# Design review: a minibinder for an Alteromonadaceae CYTH domain protein

The target was a CYTH domain-containing protein from Alteromonadaceae, and the starting design was a helical minibinder of 87 residues.

Target sequence: MRADWEIERKFVVNYLPEGLLETRNPVSVRQGYIAAEGERHVRIRDEGGKYSMTIKQGFGLKRMDTRIMLSAEQFNELWPLTQHMRVEKKRYRIDFFGHRLVLDVFTGHLAPLVLVEVEFDSEVHSRQFLPPDFAELEVTHRREYQNVNLARMGLPDSLAMANAY

Starting design: MSEKEQAEFLEIQIDLQEEKIEEIKEMIENGASLEEVLEAAEEAYNSLSYLREVAEELGVPVDIREVKRELFKIVNKVYKELKKERE

Folding the sequences together gives this model.
């Protein structure tokens, strides 16, 4: 069991540069929420055969996560509890000028959403990140882009507004 | 530094960033490797990031959109060339 502060910024991907993803192999991710109450969520996740349960506390730039590793059997027994509260995506990890970008191509009911998440060691480092032209729209403080809300409510209405501009 | 002097400093810094972009374009025309181009682009990225951060701290608006766009045209071209090398 591990509790840790995470500093993360999130952006909508506007287009995918040719060659960005074609040389990389994604990891399949499926996650679901067992409980979601206010700013506290209980999530289970299968990330490329690595299973975990995470209790997430907070919203926005800086959040607290408490993670417990699960066996495959434990995950499979819990998975039915996540019905109607699921996210599926392909995750690419990209080294971008000293920043590690996590690019998620959402599948299923959330297609064709594409998001970039960047995790930072400090708030100072987070301010140094200059988002690329393909992912300029920051949604770090937009609740509708939290994974729990994507799972619950689907594609945000604001995504339609962003595409119209 | 006065507000006017701060704006003039930032304008000079933007001009230097434009010059750096042109130097990278010349590197490409002269046959520099993709690694060399990416290294130069990283230096330009860091300088541009610092410039924006300083402008925010000073409360002086700067428009880095054109320089940023030109930098990422170069970066996107490198990704495309890396794809060709992997095929």
């Amino acid at each position: 069991m591990r509790a840790d502060w995470e500093i993360e910024r999130k952006f909508v991907v506007n287009y995918l540069p040719e060659g960005l993803l074609e040389t990389r192999n994604p990891v399949s991710v499926r996650q679901g929420y067992i409980a979601a109450e206010g700013e506290r969520h209980v999530r289970i996740r299968d990330e490329g055969g690595k299973y975990s349960m995470t209790i997430k506390q907070g919203f926005g730039l800086k959040r607290m996560d408490t993670r417990i590793m699960l066996s495959a059997e434990q995950f499979n027994e819990l998975w039915p509890l996540t019905q109607h509260m699921r996210v599926e995506k392909k995750r690419y990890r990209i080294d971008f000028f000293g920043h590690r970008l996590v690019l998620d191509v959402f599948t299923g009911h959330l297609a064709p959403l594409v998001l970039v998440e960047v995790e930072f060691d400090s708030e100072v480092h987070s301010r140094q990140f200059l988002p690329p032209d393909f992912a300029e729209l920051e949604v770090t403080h937009r609740r509708e882009y939290q994974n729990v809300n994507l799972a619950r409510m689907g594609l945000p209405d604001s995504l339609a507004m962003a595409n119209a501009y | 530094m006065s507000e006017k002097e701060q704006a003039e400093f930032l304008e000079i810094q933007i001009d230097l960033q434009e010059e750096k972009i042109e130097e990278i374009k010349e590197m490409i025309e002269n046959g520099a490797s993709l690694e060399e181009v990416l290294e130069a682009a990283e230096e330009a990225y860091n300088s541009l990031s610092y410039l924006r951060e300083v402008a925010e701290e000073l409360g002086v608006p700067v428009d880095i959109r054109e320089v940023k766009r030109e930098l990422f045209k170069i970066v996107n071209k490198v990704y495309k060339e890396l794809k060709k090398e992997r095929e």

All structures and outcomes here came from computational prediction, not from an assay.

The binder laid its second and third helices across a site made largely of loops. On helix 2, Tyr45 lay against target Phe96, Phe97, His99 and Leu130, while Ser49 and Arg52 hydrogen-bonded to the target backbone between Arg127 and Phe129. On helix 3, Lys68 paired with target Glu136, Phe72 covered target Phe96, Pro132 and Asp133, and residues 76 to 86 followed the target stretch from Tyr15 to Thr23. Each variant was built from, and compared with, the best design so far, called the current lead.

## 1. Ser49Leu, Arg52Ile and Arg69His

The predicted effect of these mutations on affinity was detrimental. On helix 2, Leu49 and Ile52 gave up hydrogen bonds to the backbone of target Arg127, Gln128 and Phe129, offering only packing around target Leu130. On helix 3, His69 gained a hydrogen bond to target Asp133. Covering backbone polar groups with greasy side chains may have cost more than that bond returned. The starting design remained the lead.

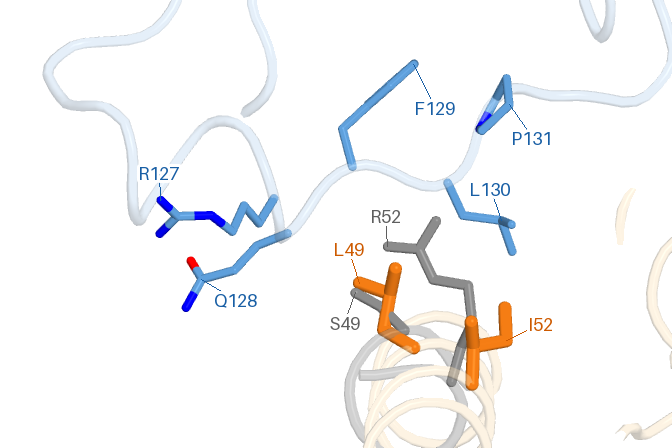
Arg52Ile and Ser49Leu beside target Arg127 to Pro131, with old side chains gray, new ones orange and target residues blue. The close-ups each come from a single predicted structure, whose polar contacts are dashed; the discussion ignores those that don't recur across predictions.

## 2. Asn76His and Tyr79Trp

The model suggested that this helix 3 pair enhanced recognition of the target. His76 lost the asparagine's hydrogen bond to target Tyr15 but rested against Tyr15 and Pro17. Tyr79 had touched target Gly19 and Leu20, and Trp79 also reached Pro17, Phe96 and Phe134. The larger indole ring plausibly filled this hydrophobic recess better, although neither mutation was tried alone. Both were carried forward.

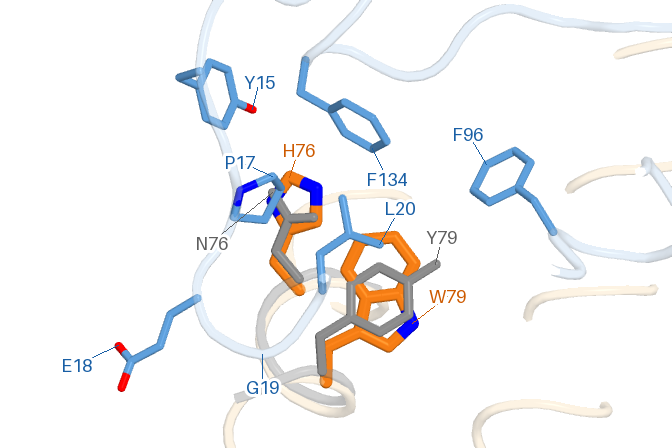
Tyr79Trp and Asn76His with target Tyr15, Pro17 to Leu20, Phe96 and Phe134.

## 3. Glu42Tyr, Phe72Thr and Lys83Thr

These mutations presumably made the binder far inferior to the current lead, and it adopted a different pose. Tyr42 left target Phe97 for Gln128 and Leu130. Thr72 still met target Phe96 but not Pro132 or Asp133, and Thr83 lost the salt bridge to target Glu18. Removing the broad ring at 72 may have unseated the binder. The variant was dropped.

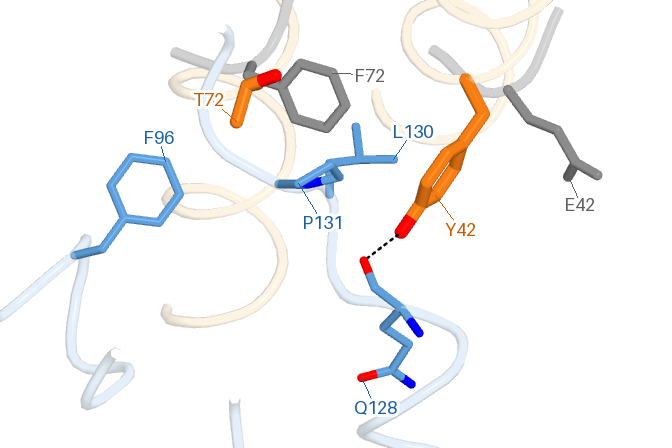
Phe72Thr and Glu42Tyr near target Phe96, Gln128, Leu130 and Pro131, with the old binder laid onto the new pose.

## 4. Leu38Ile and Lys68Arg

Given these mutations, the model expected diminished binding. Arg68 kept the salt bridge to target Glu136 but lost lysine's hydrogen bond to the Pro131 backbone and its contact with Leu130 and Pro132. This suggested that fit mattered here as well as charge. On helix 2, Ile38 lost a marginal contact with target Phe97, which binder Ala41 now touched. Neither mutation was kept.

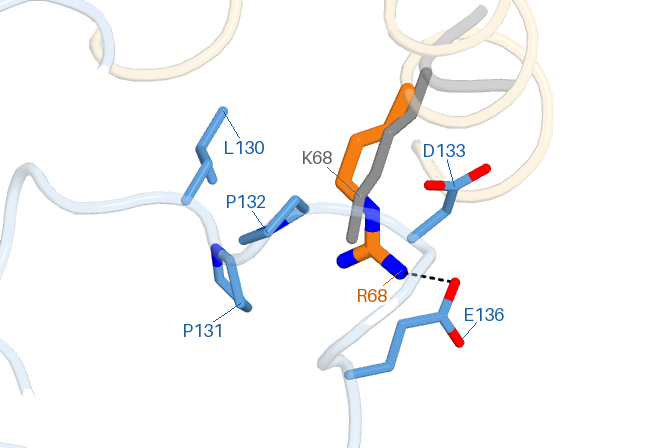
Lys68Arg with target Leu130 to Asp133 and Glu136.

## 5. Tyr45Thr and Lys68Arg

The computed effect on affinity was severely detrimental, and the model could not place the binder reliably. Threonine was probably too short to replace a tyrosine that spanned the target's hydrophobic patch and hydrogen-bonded to the Leu130 backbone. Arg68 had done less harm in variant 4, which pointed toward position 45. The lead was unchanged.

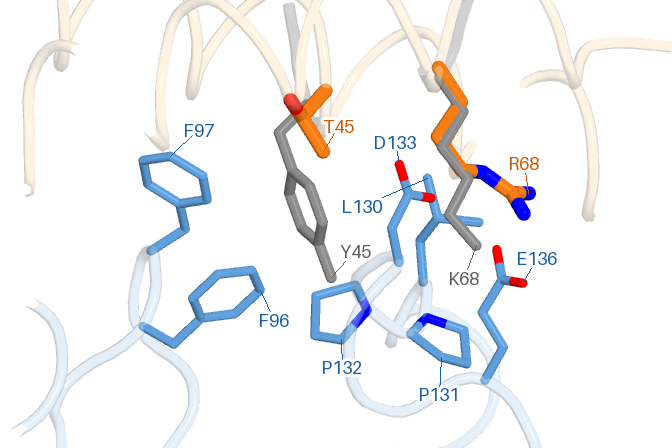
Lys68Arg and Tyr45Thr laid onto the earlier design's pose, near target Phe96, Phe97, Leu130 to Asp133 and Glu136.

## 6. Tyr45Leu and Lys80Ser

The model suggested that this pair greatly hindered recognition. Leu45 held only target Phe97, losing Phe96, His99 and Leu130, and Ser80 no longer reached target Glu18. The pose shifted, and binder Lys68, His76 and Trp79 also lost contacts. Hydrophobicity alone seemed a poor substitute for tyrosine's reach and hydroxyl group. The variant was set aside.

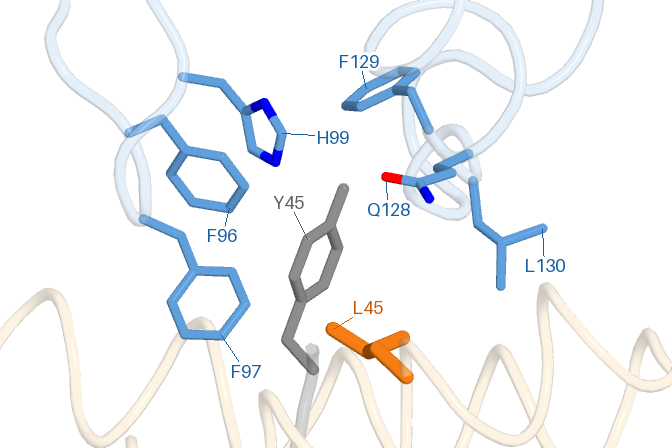
Tyr45Leu with target Phe96, Phe97, His99 and Gln128 to Leu130.

## 7. Glu42Leu and Leu48Met

These helix 2 mutations presumably left the binder far inferior to the current lead, and no dependable pose emerged. Glu42 had lain against target Phe97, and Leu48 against target Leu130. Both replacements might have been expected to suit such neighbors, so the old contacts did not explain the result. Neither was retained.

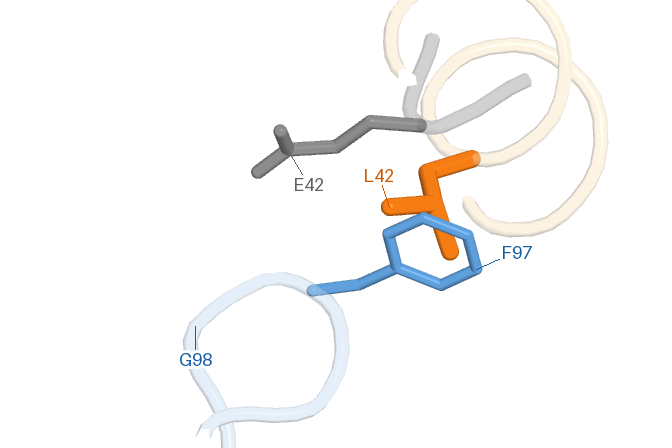
Glu42Leu laid onto the earlier design's pose, beside target Phe97 and Gly98.

## 8. Arg52Pro and Arg86Tyr

With these mutations, the model expected essentially unaltered binding. Pro52 lost the hydrogen bond to the target Arg127 backbone, while binder Tyr50 and Ile64 picked up target Gln128 and Leu130, respectively. Near the binder's end, Tyr86 traded a backbone hydrogen bond to target Thr23 for packing on Glu22 and Thr23. Gains may have offset losses, and the lead stood.

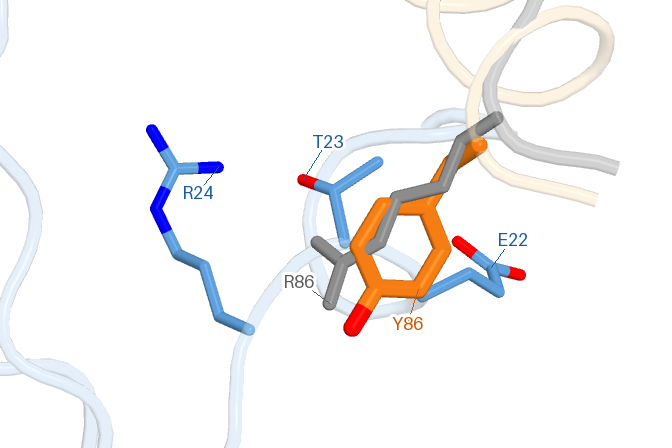
Arg86Tyr with target Glu22, Thr23 and Arg24.

## 9. Lys68Glu, Phe72Gln and Lys80Arg

The predicted effect on affinity was strongly detrimental, leaving the pose uncertain. In the lead's arrangement, Glu68 would have faced the like-charged target Glu136, and Gln72 would have put a polar group against target Phe96 and Pro132. Either seemed a likelier cause than Arg80, which preserved the positive charge near target Glu18. All three were discarded.

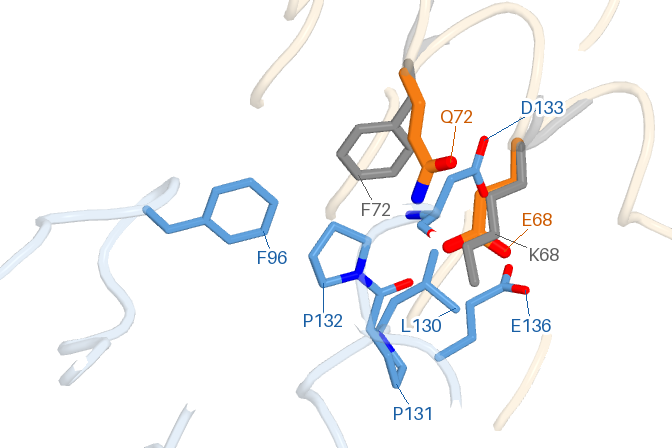
Lys68Glu and Phe72Gln laid onto the earlier design's pose, near target Phe96, Leu130 to Asp133 and Glu136.

## 10. Arg52Leu, Lys80Gln and Arg86Asn

The model suggested that these mutations hindered recognition. Leu52 lost the backbone hydrogen bond to target Arg127 and only grazed Leu130. Gln80 and Asn86 stayed against target Glu18 and Thr23, but without the salt bridge and hydrogen bond, respectively. The polar losses may have added up, with little new packing to compensate. The lead was retained.

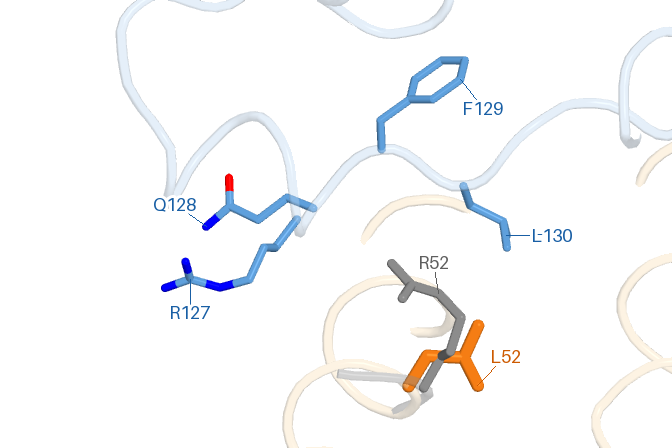
Arg52Leu with target Arg127 to Leu130.

## 11. His76Glu, Lys80Leu and Lys83Gln

These helix 3 mutations presumably put the binder on par with the current lead. Both salt bridges to target Glu18 disappeared. However, Glu76 hydrogen-bonded to target Tyr15, Gln83 to the target Gly19 backbone, and binder Lys68 gained a salt bridge with target Asp133. The charge pairs at Glu18 therefore looked replaceable. The variant was not adopted.

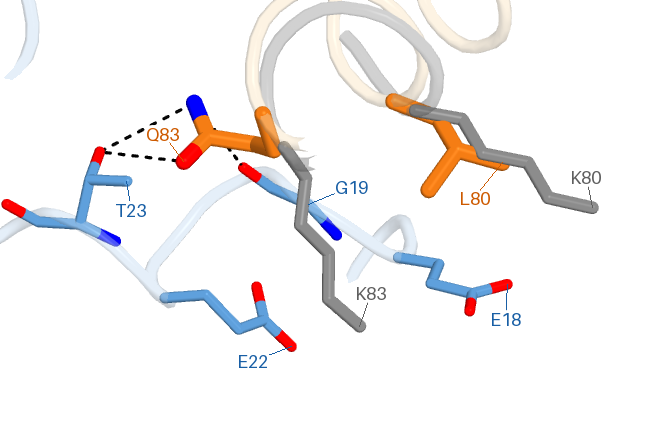
Lys83Gln and Lys80Leu with target Glu18, Gly19, Glu22 and Thr23.

## 12. Ala41Gly and Glu42Asp

Given this pair, the model expected sharply diminished binding. Gly41, like the alanine, hardly met target Phe97, and the shorter Asp42 lost most of its contact with that ring. Binder Tyr45, Lys68 and His76 lost target Phe96, Pro132 and Tyr15, respectively. Glycine and aspartate both favor helices less than the residues they replaced, so helix 2 may also have loosened. Both were rejected.

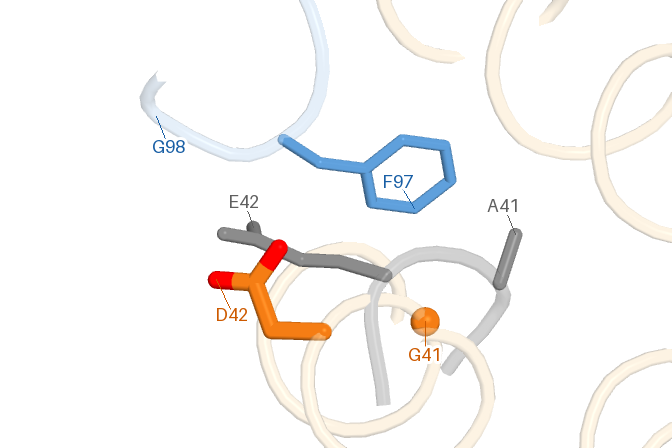
Glu42Asp and Ala41Gly beside target Phe97 and Gly98.

## 13. Leu16Glu, Ser49Ala and Glu53Tyr

The predicted effect on affinity was beneficial. On helix 2, Ala49 exchanged a hydrogen bond to the target Gln128 backbone for contact with Leu130. Tyr53 lay against target Arg127 and Gln128, which the glutamate had only brushed. Binder Glu57 also gained a salt bridge to Arg127, and Leu38 settled onto target Phe97. Position 16, on helix 1, made no lasting target contact before or after. Closer packing along helix 2 was a plausible explanation, though no mutation was isolated. All three entered the current lead.

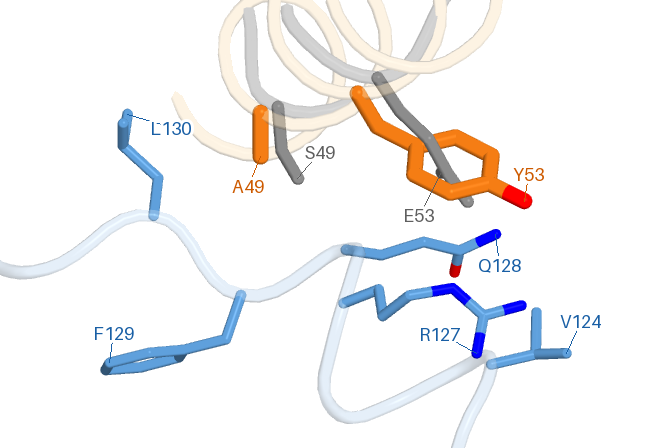
Glu53Tyr and Ser49Ala with target Val124 and Arg127 to Leu130.

## 14. Glu42Lys and Arg52Asp

The model suggested that these charge reversals did not appreciably affect recognition. Lys42 still lay on target Phe97, so a long, flexible side chain of either charge seemed acceptable. Asp52 lost the backbone hydrogen bonds to target Arg127 through Phe129 but touched Leu130, as binder Ile64 now did. As in variant 8, Arg52 appeared dispensable. The lead stayed as it was.

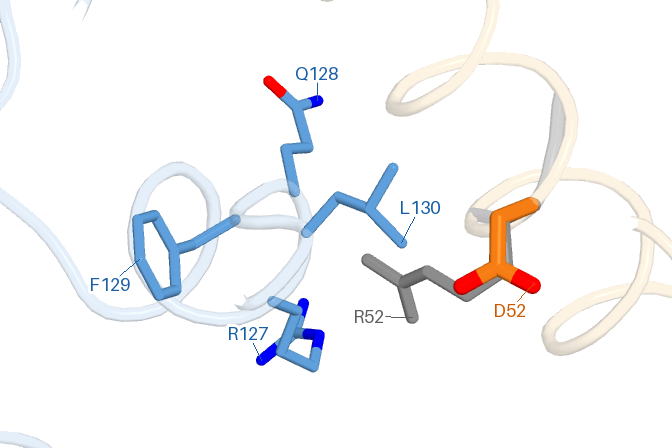
Arg52Asp with target Arg127 to Leu130.

## 15. Leu38Ala, Phe72Tyr and Val75Ile

These mutations presumably made the binder inferior to the current lead. Ala38 no longer reached target Phe97, and binder Tyr45 lost target His99. Tyr72 and Ile75 kept their predecessors' partners, so any crowding from their added bulk was not evident in the contacts. Thinner coverage of Phe97 may have contributed. None was carried forward.

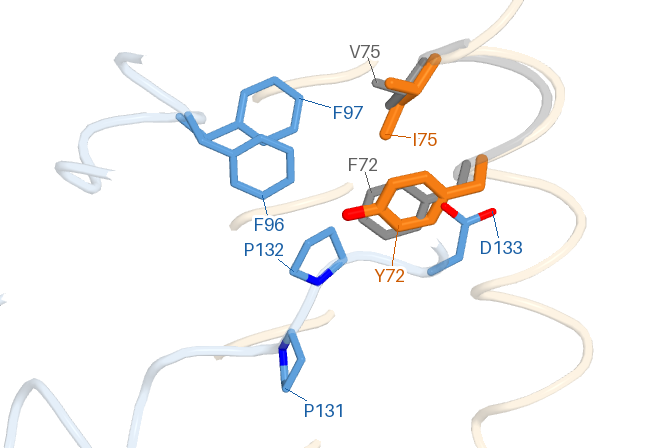
Phe72Tyr and Val75Ile with target Phe96, Phe97 and Pro131 to Asp133.

## 16. Glu42Trp, Tyr45Leu and Val75Glu

With these mutations, the model expected greatly diminished binding and found no trustworthy pose. All three original residues had rested on target Phe97. The variant added bulk at 42, removed the ring at 45 and placed a charge at 75, any of which could have disrupted that nonpolar packing. It was dropped.

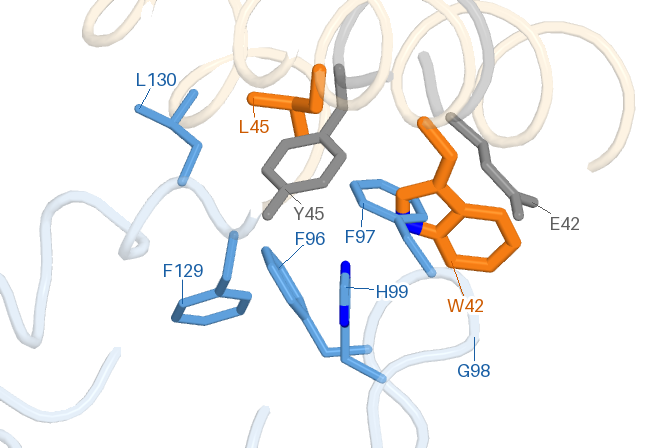
Tyr45Leu and Glu42Trp laid onto the earlier design's pose, near target Phe96 to His99, Phe129 and Leu130.

## 17. Leu38Trp, Tyr53Thr and Lys80Arg

Little or no effect on affinity was predicted. Trp38 stayed on target Phe97, and Arg80 touched target Glu18 without a salt bridge. Thr53 scarcely reached target Arg127 and Gln128, and the contacts of binder Ala49 and Glu57 lapsed. Either the larger ring at 38 compensated, or Tyr53 mattered less than its contacts implied. The lead was kept.

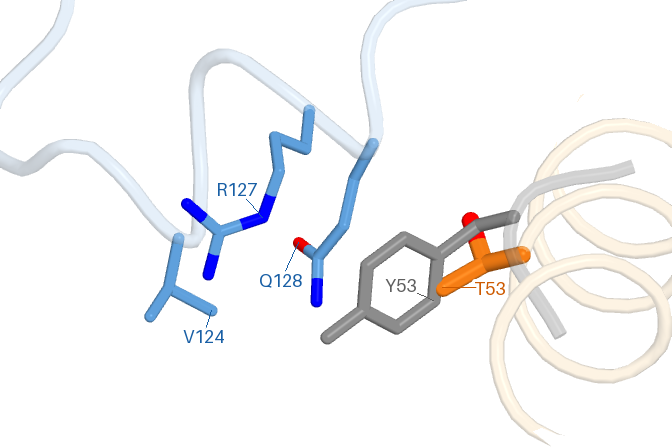
Tyr53Thr with target Val124, Arg127 and Gln128.

## The resulting design

Variant 13 was the best overall, carrying Leu16Glu, Ser49Ala, Glu53Tyr, Asn76His and Tyr79Trp. It had a confidently modelled interface and was predicted to bind far better than the starting design.

Final sequence: MSEKEQAEFLEIQIDEQEEKIEEIKEMIENGASLEEVLEAAEEAYNSLAYLRYVAEELGVPVDIREVKRELFKIVHKVWKELKKERE

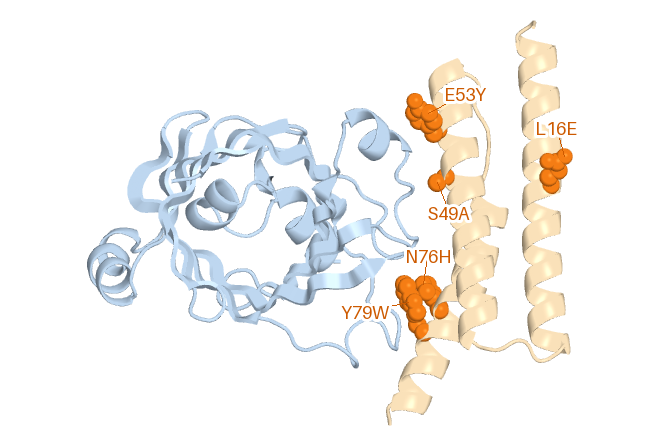
The whole final complex, with the target pale blue, the binder pale orange and side chains that differ from the start as orange spheres.

## What the target wants from a binder

The predictions favored aromatic coverage of target Phe96, Phe97, Leu130, Pro132 and Phe134, supplied by binder Tyr45, Phe72 and Trp79. They also favored Lys68, which reached both target Glu136 and the Pro131 backbone. Every variant replacing residue 45, 68 or 72 fared worse, although each carried other mutations.

Around target Phe97, the model preferred leucine or tryptophan at binder position 38, glutamate or lysine at 42, and valine at 75. Ala49 and Tyr53 came with a predicted gain near target Arg127 to Leu130, though the tyrosine did not appear essential. Binder positions 52, 76, 80, 83 and 86 each accepted some substitution, making them the likeliest places for further exploration.

The predictions argued against shrinking the rings at 45 and 72, an acid at 68 or 75, hydrophobic or shortened side chains at 42, and glycine at 41. Leucine and isoleucine at 52 also appeared only in variants predicted to bind more weakly.